# Recognition of a helical surface on an AbrB/MazE/SpoVT family protein

The binder covered a mostly helical surface of an AbrB/MazE/SpoVT family DNA-binding domain-containing protein from *Paenibacillus macquariensis*. Aliphatic and aromatic side chains lay there among charged and polar ones, and the 65-residue minibinder met them with two helices. Every structure and binding effect described here was computed, and none was measured.

Target sequence: MTADEIMTEIEIMDNGQRIKLLGLLYDKHFNNSGRTWEEVQEERYLKIEAESEPIDTDGQVTIPIEIRTKLNLNTGDTVLFQFQFGRCYVVKTEDSLD

Starting binder: MSEEERALYELMYRFKRFQRRIDRRMIKNGEDSIKAVVTYEMIEENLAILREKLGISEAEDADDQ

Computed backbone of the complex, before any changes:
Amino acid sequence: MTADEIMTEIEIMDNGQRIKLLGLLYDKHFNNSGRTWEEVQEERYLKIEAESEPIDTDGQVTIPIEIRTKLNLNTGDTVLFQFQFGRCYVVKTEDSLD
Amino acid sequence: MSEEERALYELMYRFKRFQRRIDRRMIKNGEDSIKAVVTYEMIEENLAILREKLGISEAEDADDQ
């Protein structure tokens, strides 16, 4: 079977089967860490930096002090909410004046 | 690098680029999970390694739509 024929089969696969195949290839050829593809994925998306108190009835939440310290957020500062890659990121609004 | 090893890496490169394109589209359309975003990030890391092994520049790789 040629490389082009193999790629054709990969391209018509169900997406779930393609992801499974990626994991198998990674485990055999790309990762000498002793961790599987799934173990690396889980570690990455389970990394928790801080947890807030519950959101109140007005939709407000306090940014945890740990996060405010890391981002150097103080009274009067603003933040941006960015949706990328299925996640929401909170970053400090930067002034261009400096 | 042997001829067989190079052929394997070239196939893996083509496969991972195809899947990256699928995952980018799904993420852009909001059709995917946090796990899929992490998968996309891991594929990008793997592609960086494959580019180095195969002598492919970032510019050659950058636009696969």

Each design was made from the running best, initially the starting binder, and compared with it. Edits always refer to the binder.

## The polar edges

The first design carried p.Arg24Lys, in helix 1, where arginine had no steady contact with the target. Given this edit, the binder was predicted to bind about as well. Lysine also stayed clear and kept the charge, though binder Ile34 lost contact with target Arg87. The edit was not retained.

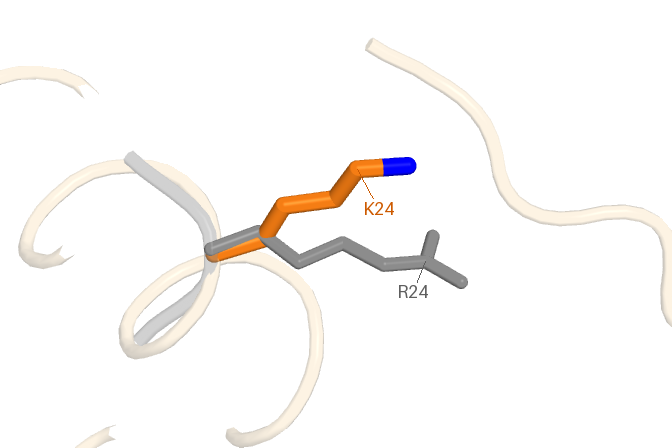
Binder edit p.Arg24Lys, with the old side chain gray and the new one orange; target residues, blue in these close-ups, are too distant to appear. Each close-up shows one of several predicted models, with close polar atoms joined by dashes; the text counts only contacts that most of the models share.

The next design paired p.Arg14Tyr with p.Gln19Met in helix 1. Arg14 had formed a salt bridge with target Asp4 and lain against Met7; Gln19 had hydrogen-bonded to target Asn15 and Arg18 and touched Ile19 and Leu22. The pair read as a loss for predicted binding and was dropped. No reliable pose emerged, and either edit could have removed a needed polar interaction.

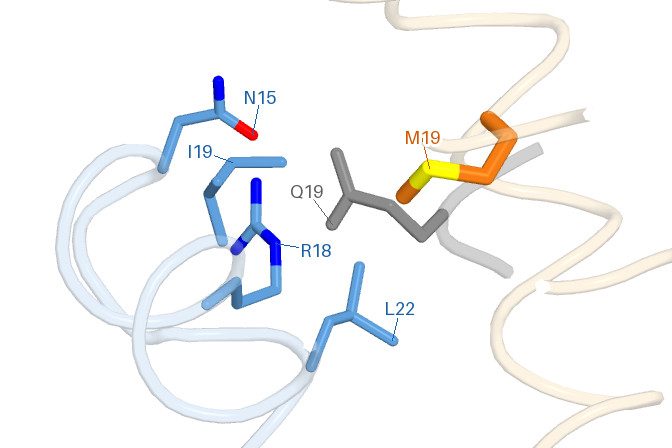
Edit p.Gln19Met, overlaid on the earlier pose, with target Asn15, Arg18, Ile19 and Leu22.

In helix 2, p.Asn46Ser shortened a residue resting on target Tyr26 and Phe30. Compared with the running best, it was predicted to preserve affinity. Serine only grazed Phe30, and binder Ile34 again lost target Arg87, suggesting that these contacts contributed little. Asparagine stayed.

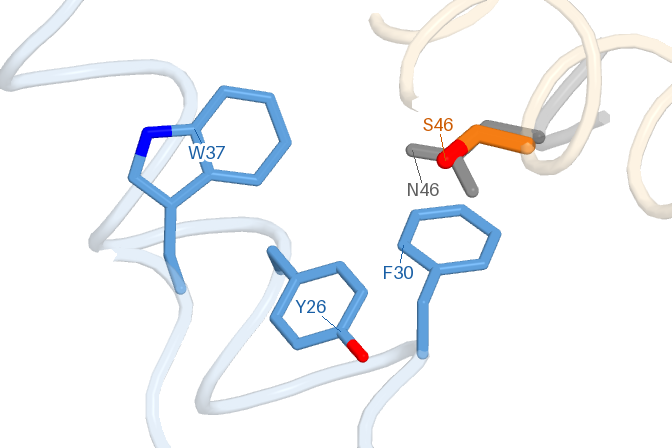
Edit p.Asn46Ser with target Tyr26, Phe30 and Trp37.

Tried alone, p.Arg14Tyr again replaced the partner of target Asp4 and Met7. Its modelled effect on target engagement was a large reduction, and it was discarded. The complex could not be placed with confidence, plausibly because neutral tyrosine could not sustain the salt bridge.

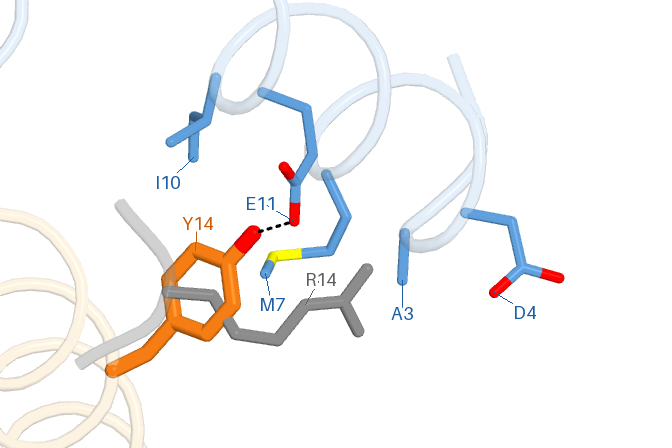
Edit p.Arg14Tyr with target Ala3, Asp4, Met7, Ile10 and Glu11.

## Helix 2 and the flanks of helix 1

Edit p.Ile34Val trimmed a helix 2 residue that touched target Tyr45 and Arg87. Predicted affinity went up, and this design became the running best. Valine met target Tyr45, Ile48 and Glu51, while binder Glu41 gained a salt bridge to Arg87. The smaller side chain may have let that charge pair form.

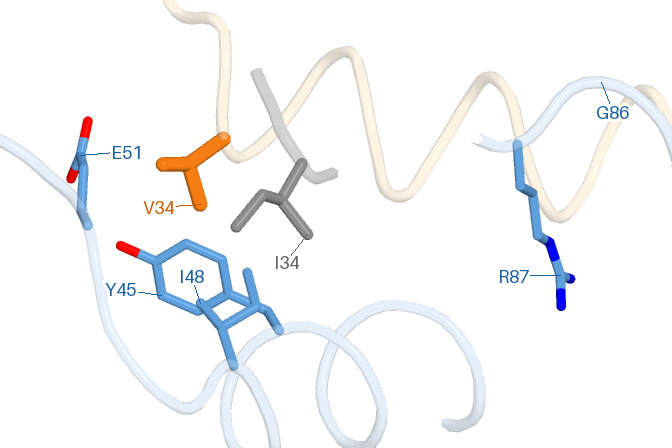
Edit p.Ile34Val with target Tyr45, Ile48, Glu51 and Arg87.

Edits p.Met12Leu and p.Lys35Phe altered helix 1 against target Phe30 and helix 2 against target Tyr45, respectively. Given both, the binder was expected to bind far worse, and neither was kept. No dependable pose resulted. Both replaced flexible chains with more rigid shapes, but their effects could not be separated.

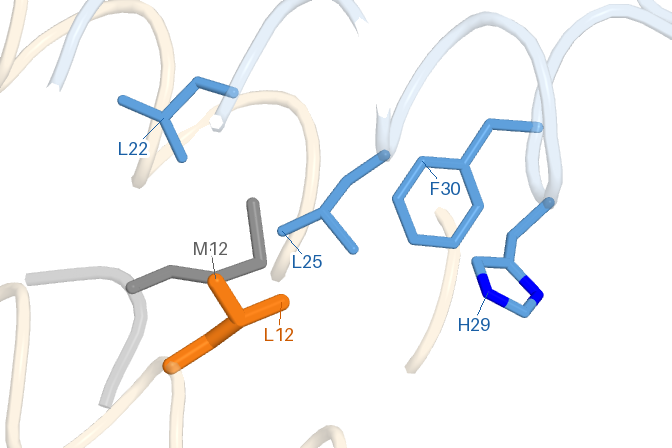
Edit p.Met12Leu with target Leu22, Leu25, His29 and Phe30.

In helix 2, p.Thr39Ile replaced a threonine that touched target Ile19 and hydrogen-bonded to Gln41. This amounted to a large predicted loss for binding, so threonine stayed. The pose became uncertain, perhaps because isoleucine added bulk and lacked a hydroxyl for Gln41.

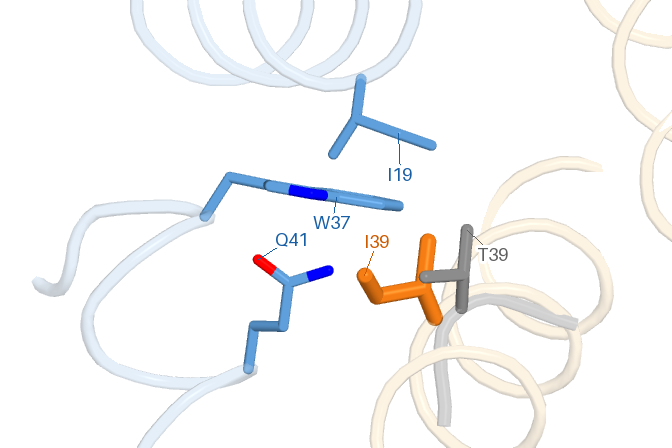
Edit p.Thr39Ile, overlaid on the earlier pose, with target Ile19, Trp37 and Gln41.

Edit p.Phe18Glu exchanged a helix 1 ring that lay against target Glu11 and Arg18. Relative to the running best, it was predicted to reduce affinity sharply and was rejected. No convincing pose remained. Glutamate probably could not replace the ring's broad packing surface, and may have repelled Glu11.

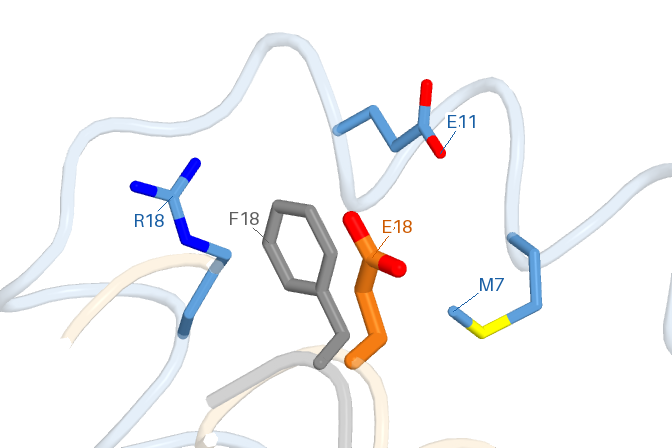
Edit p.Phe18Glu with target Met7, Glu11 and Arg18.

Further along helix 1, p.Met26Gln changed a residue that only brushed target Asn15. Computed engagement fell steeply, and methionine was kept. The variant had no trustworthy pose, a result that so faint a contact did not explain.

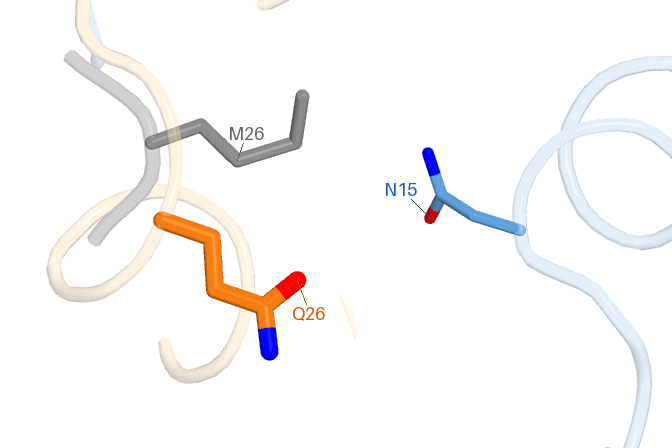
Edit p.Met26Gln with target Asn15.

Edits p.Val38Asn and p.Tyr40Ser came together in helix 2. Val38 had rested on target Gln41 and Arg44, while Tyr40 had no lasting target contact. Predicted affinity went far down, and both were dropped. The binder found no settled pose; lost valine packing or a less stable helix could have been responsible.

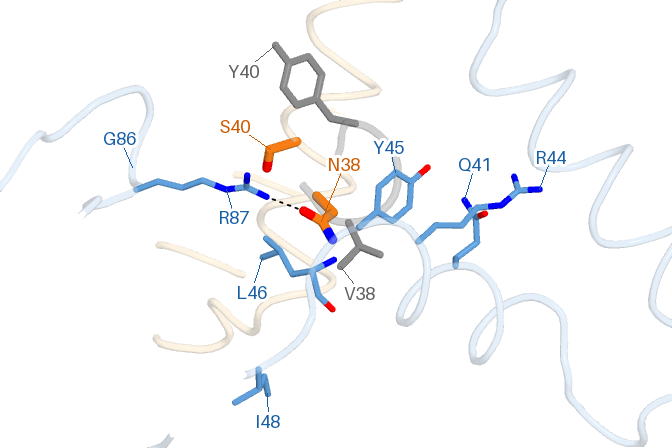
Edits p.Val38Asn and p.Tyr40Ser with target Gln41, Arg44, Tyr45 and Arg87.

Edit p.Met12Phe returned to the helix 1 methionine beside target Phe30. With it, the binder was predicted to bind much worse, and it was set aside. No reliable pose formed. The site may have needed a flexible, unbranched chain, which would also fit the earlier leucine-containing design.

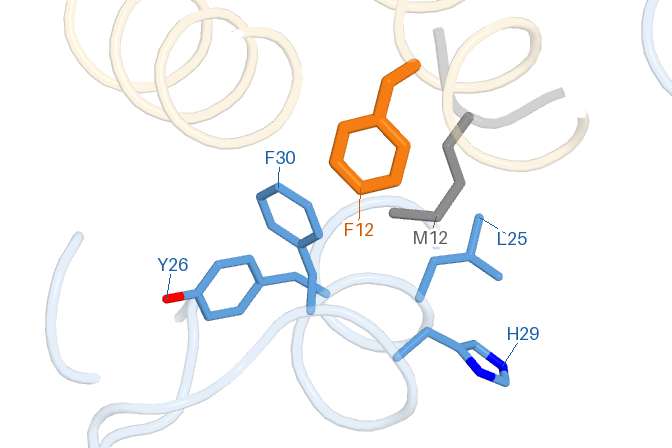
Edit p.Met12Phe, overlaid on the earlier pose, with target Leu25, Tyr26, His29 and Phe30.

## The center, around target Leu22 and Arg18

In helix 1, p.Lys16Phe replaced a lysine that scarcely reached target Leu22 and Trp37. This counted as a gain for predicted binding and gave a new running best. Phenylalanine packed against both, and binder Ile43 also reached Trp37. The ring probably filled out a hydrophobic cluster poorly served by a charged residue.

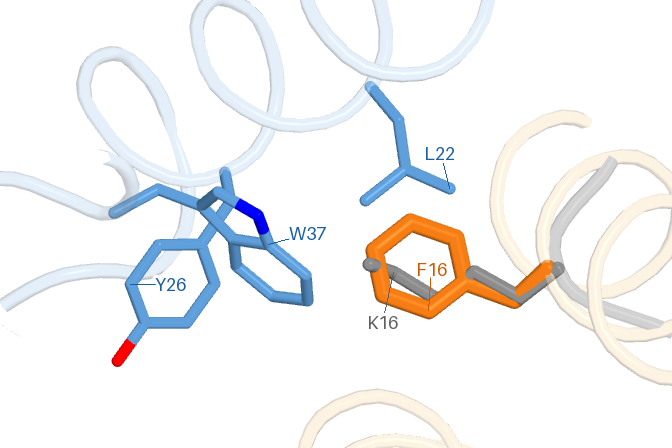
Edit p.Lys16Phe with target Leu22, Tyr26 and Trp37.

Edit p.Phe18Arg revisited the ring against target Glu11 and Arg18. Compared with the running best, it was predicted to weaken affinity greatly and was not kept. Arginine touched target Met7 and formed a salt bridge with Glu11, but left Arg18. Elsewhere, binder Leu11 gained target Ala3 and binder Val34 lost Glu51. With both charges disfavored here, aromatic packing seemed to matter more than ion pairing.

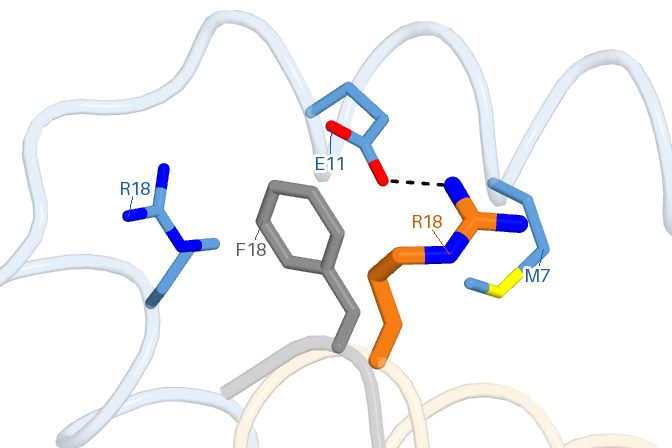
Edit p.Phe18Arg with target Met7, Glu11 and Arg18.

In helix 2, p.Ile43Lys changed another neighbor of target Leu22 and Trp37. Modelled engagement was greatly reduced, so isoleucine remained. Lysine touched the same residues, probably at the cost of burying its charge, while binder Val34 and Thr39 lost target Glu51 and Ile19, respectively.

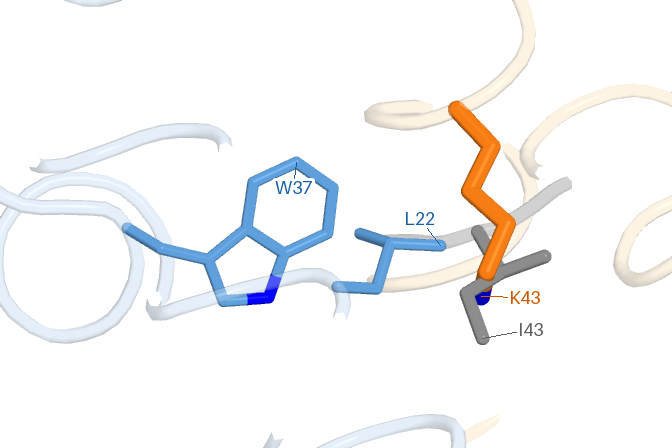
Edit p.Ile43Lys with target Leu22 and Trp37.

Edits p.Leu11Met and p.Phe15Gln were combined in helix 1. Leu11 had touched target Ile6 and Met7; Phe15 had nestled among target Ile10, Arg18, Leu21, Leu22 and Leu25. Predicted affinity dropped steeply, and the pair was discarded. The pose was unresolved. Making the enclosed position 15 polar was a likely cause, though neither edit was tested alone.

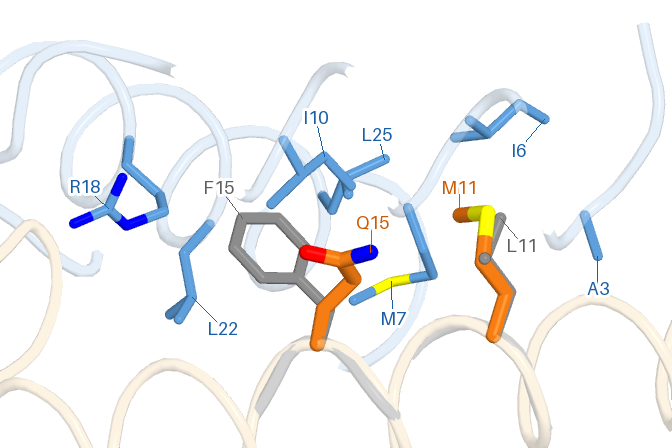
Edits p.Leu11Met and p.Phe15Gln, overlaid on the earlier pose, with target Ile6, Met7, Ile10, Arg18, Leu22 and Leu25.

## The rim

Edit p.Val37Met altered a helix 2 residue without a steady target partner. Given methionine, the binder was expected to bind no differently. The longer chain also found no partner, presumably explaining the tolerance, and valine stayed.

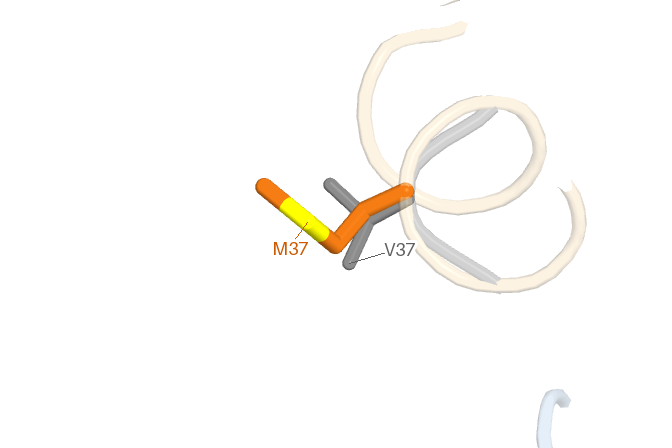
Edit p.Val37Met, with no target residue near enough to draw.

In helix 1, p.Leu8Ile reshaped the contact with target His29. It looked like a non-event for predicted binding and was not carried forward. Isoleucine still met His29, apparently an adequate hydrophobic substitute, although binder Val34 lost target Glu51.

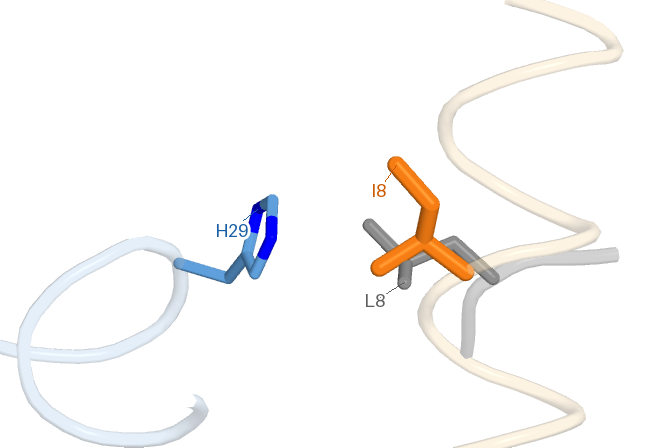
Edit p.Leu8Ile with target His29.

Edits p.Val34Gly and p.Asn46Ser shrank two helix 2 residues. Val34 had touched target Tyr45, Ile48 and Glu51, and Asn46 target Tyr26 and Phe30. Against the running best, the pair was predicted to enhance affinity and was adopted. Glycine just skimmed Tyr45 and Ile48, and serine kept Tyr26. Binder Leu11 gained target Ala3, and binder Met12 gained His29. Less bulk may have let the helices settle better. Serine's earlier neutrality pointed toward glycine as the cause, but glycine was never tried alone.

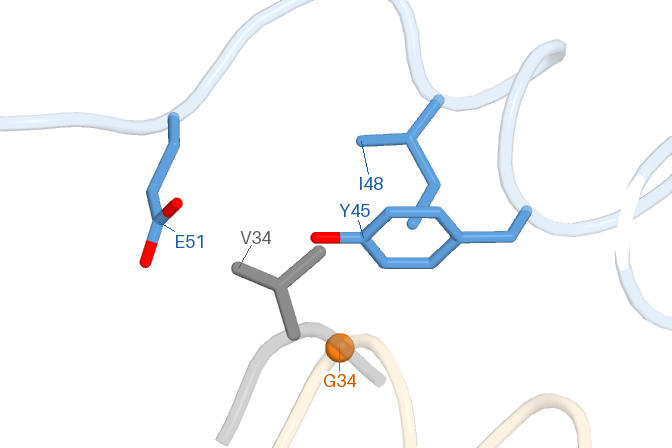
Edit p.Val34Gly with target Tyr45, Ile48 and Glu51.

## The whole interface

That last design was the overall best, carrying p.Lys16Phe, p.Ile34Gly (by way of valine) and p.Asn46Ser. It was predicted to bind far better than the starting binder, with a confidently modelled interface.

Final binder: MSEEERALYELMYRFFRFQRRIDRRMIKNGEDSGKAVVTYEMIEESLAILREKLGISEAEDADDQ

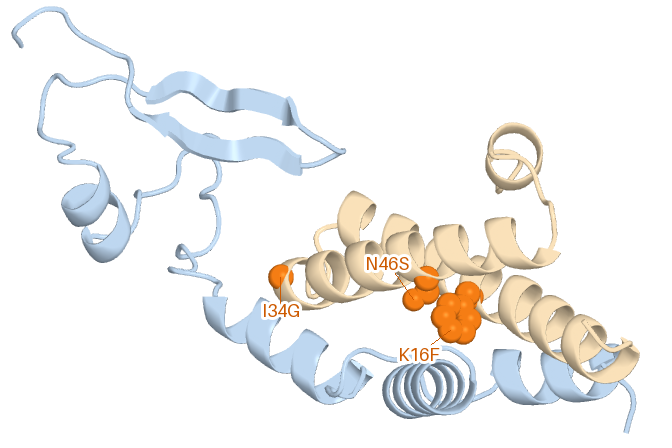
The final complex, with the target pale blue, the binder pale orange and side chains differing from the start as orange spheres.

The predictions favored a hydrophobic center: binder Phe15 among target Ile10, Leu21, Leu22 and Leu25, Phe16 against Leu22, and Ile43 against Leu22 and Trp37. They also favored an aromatic ring at binder position 18 and flexible methionine at 12.

Around this center, the modelled interface paired binder Arg14, Glu41 and Glu45 with target Asp4, Arg87 and Arg44, respectively. Binder Thr39 hydrogen-bonded to target Gln41, and binder Gln19 to target Asn15 and Arg18. Of these, only Arg14 and Thr39 were edited alone, and both were preferred to their replacements.

Small residues were favored at binder position 34, while 8, 24, 37 and 46 tolerated the substitutions tried. The predictions argued against charge at 18 or 43, a ring at 12 or 14, isoleucine at 39 and, for unclear reasons, glutamine at 26.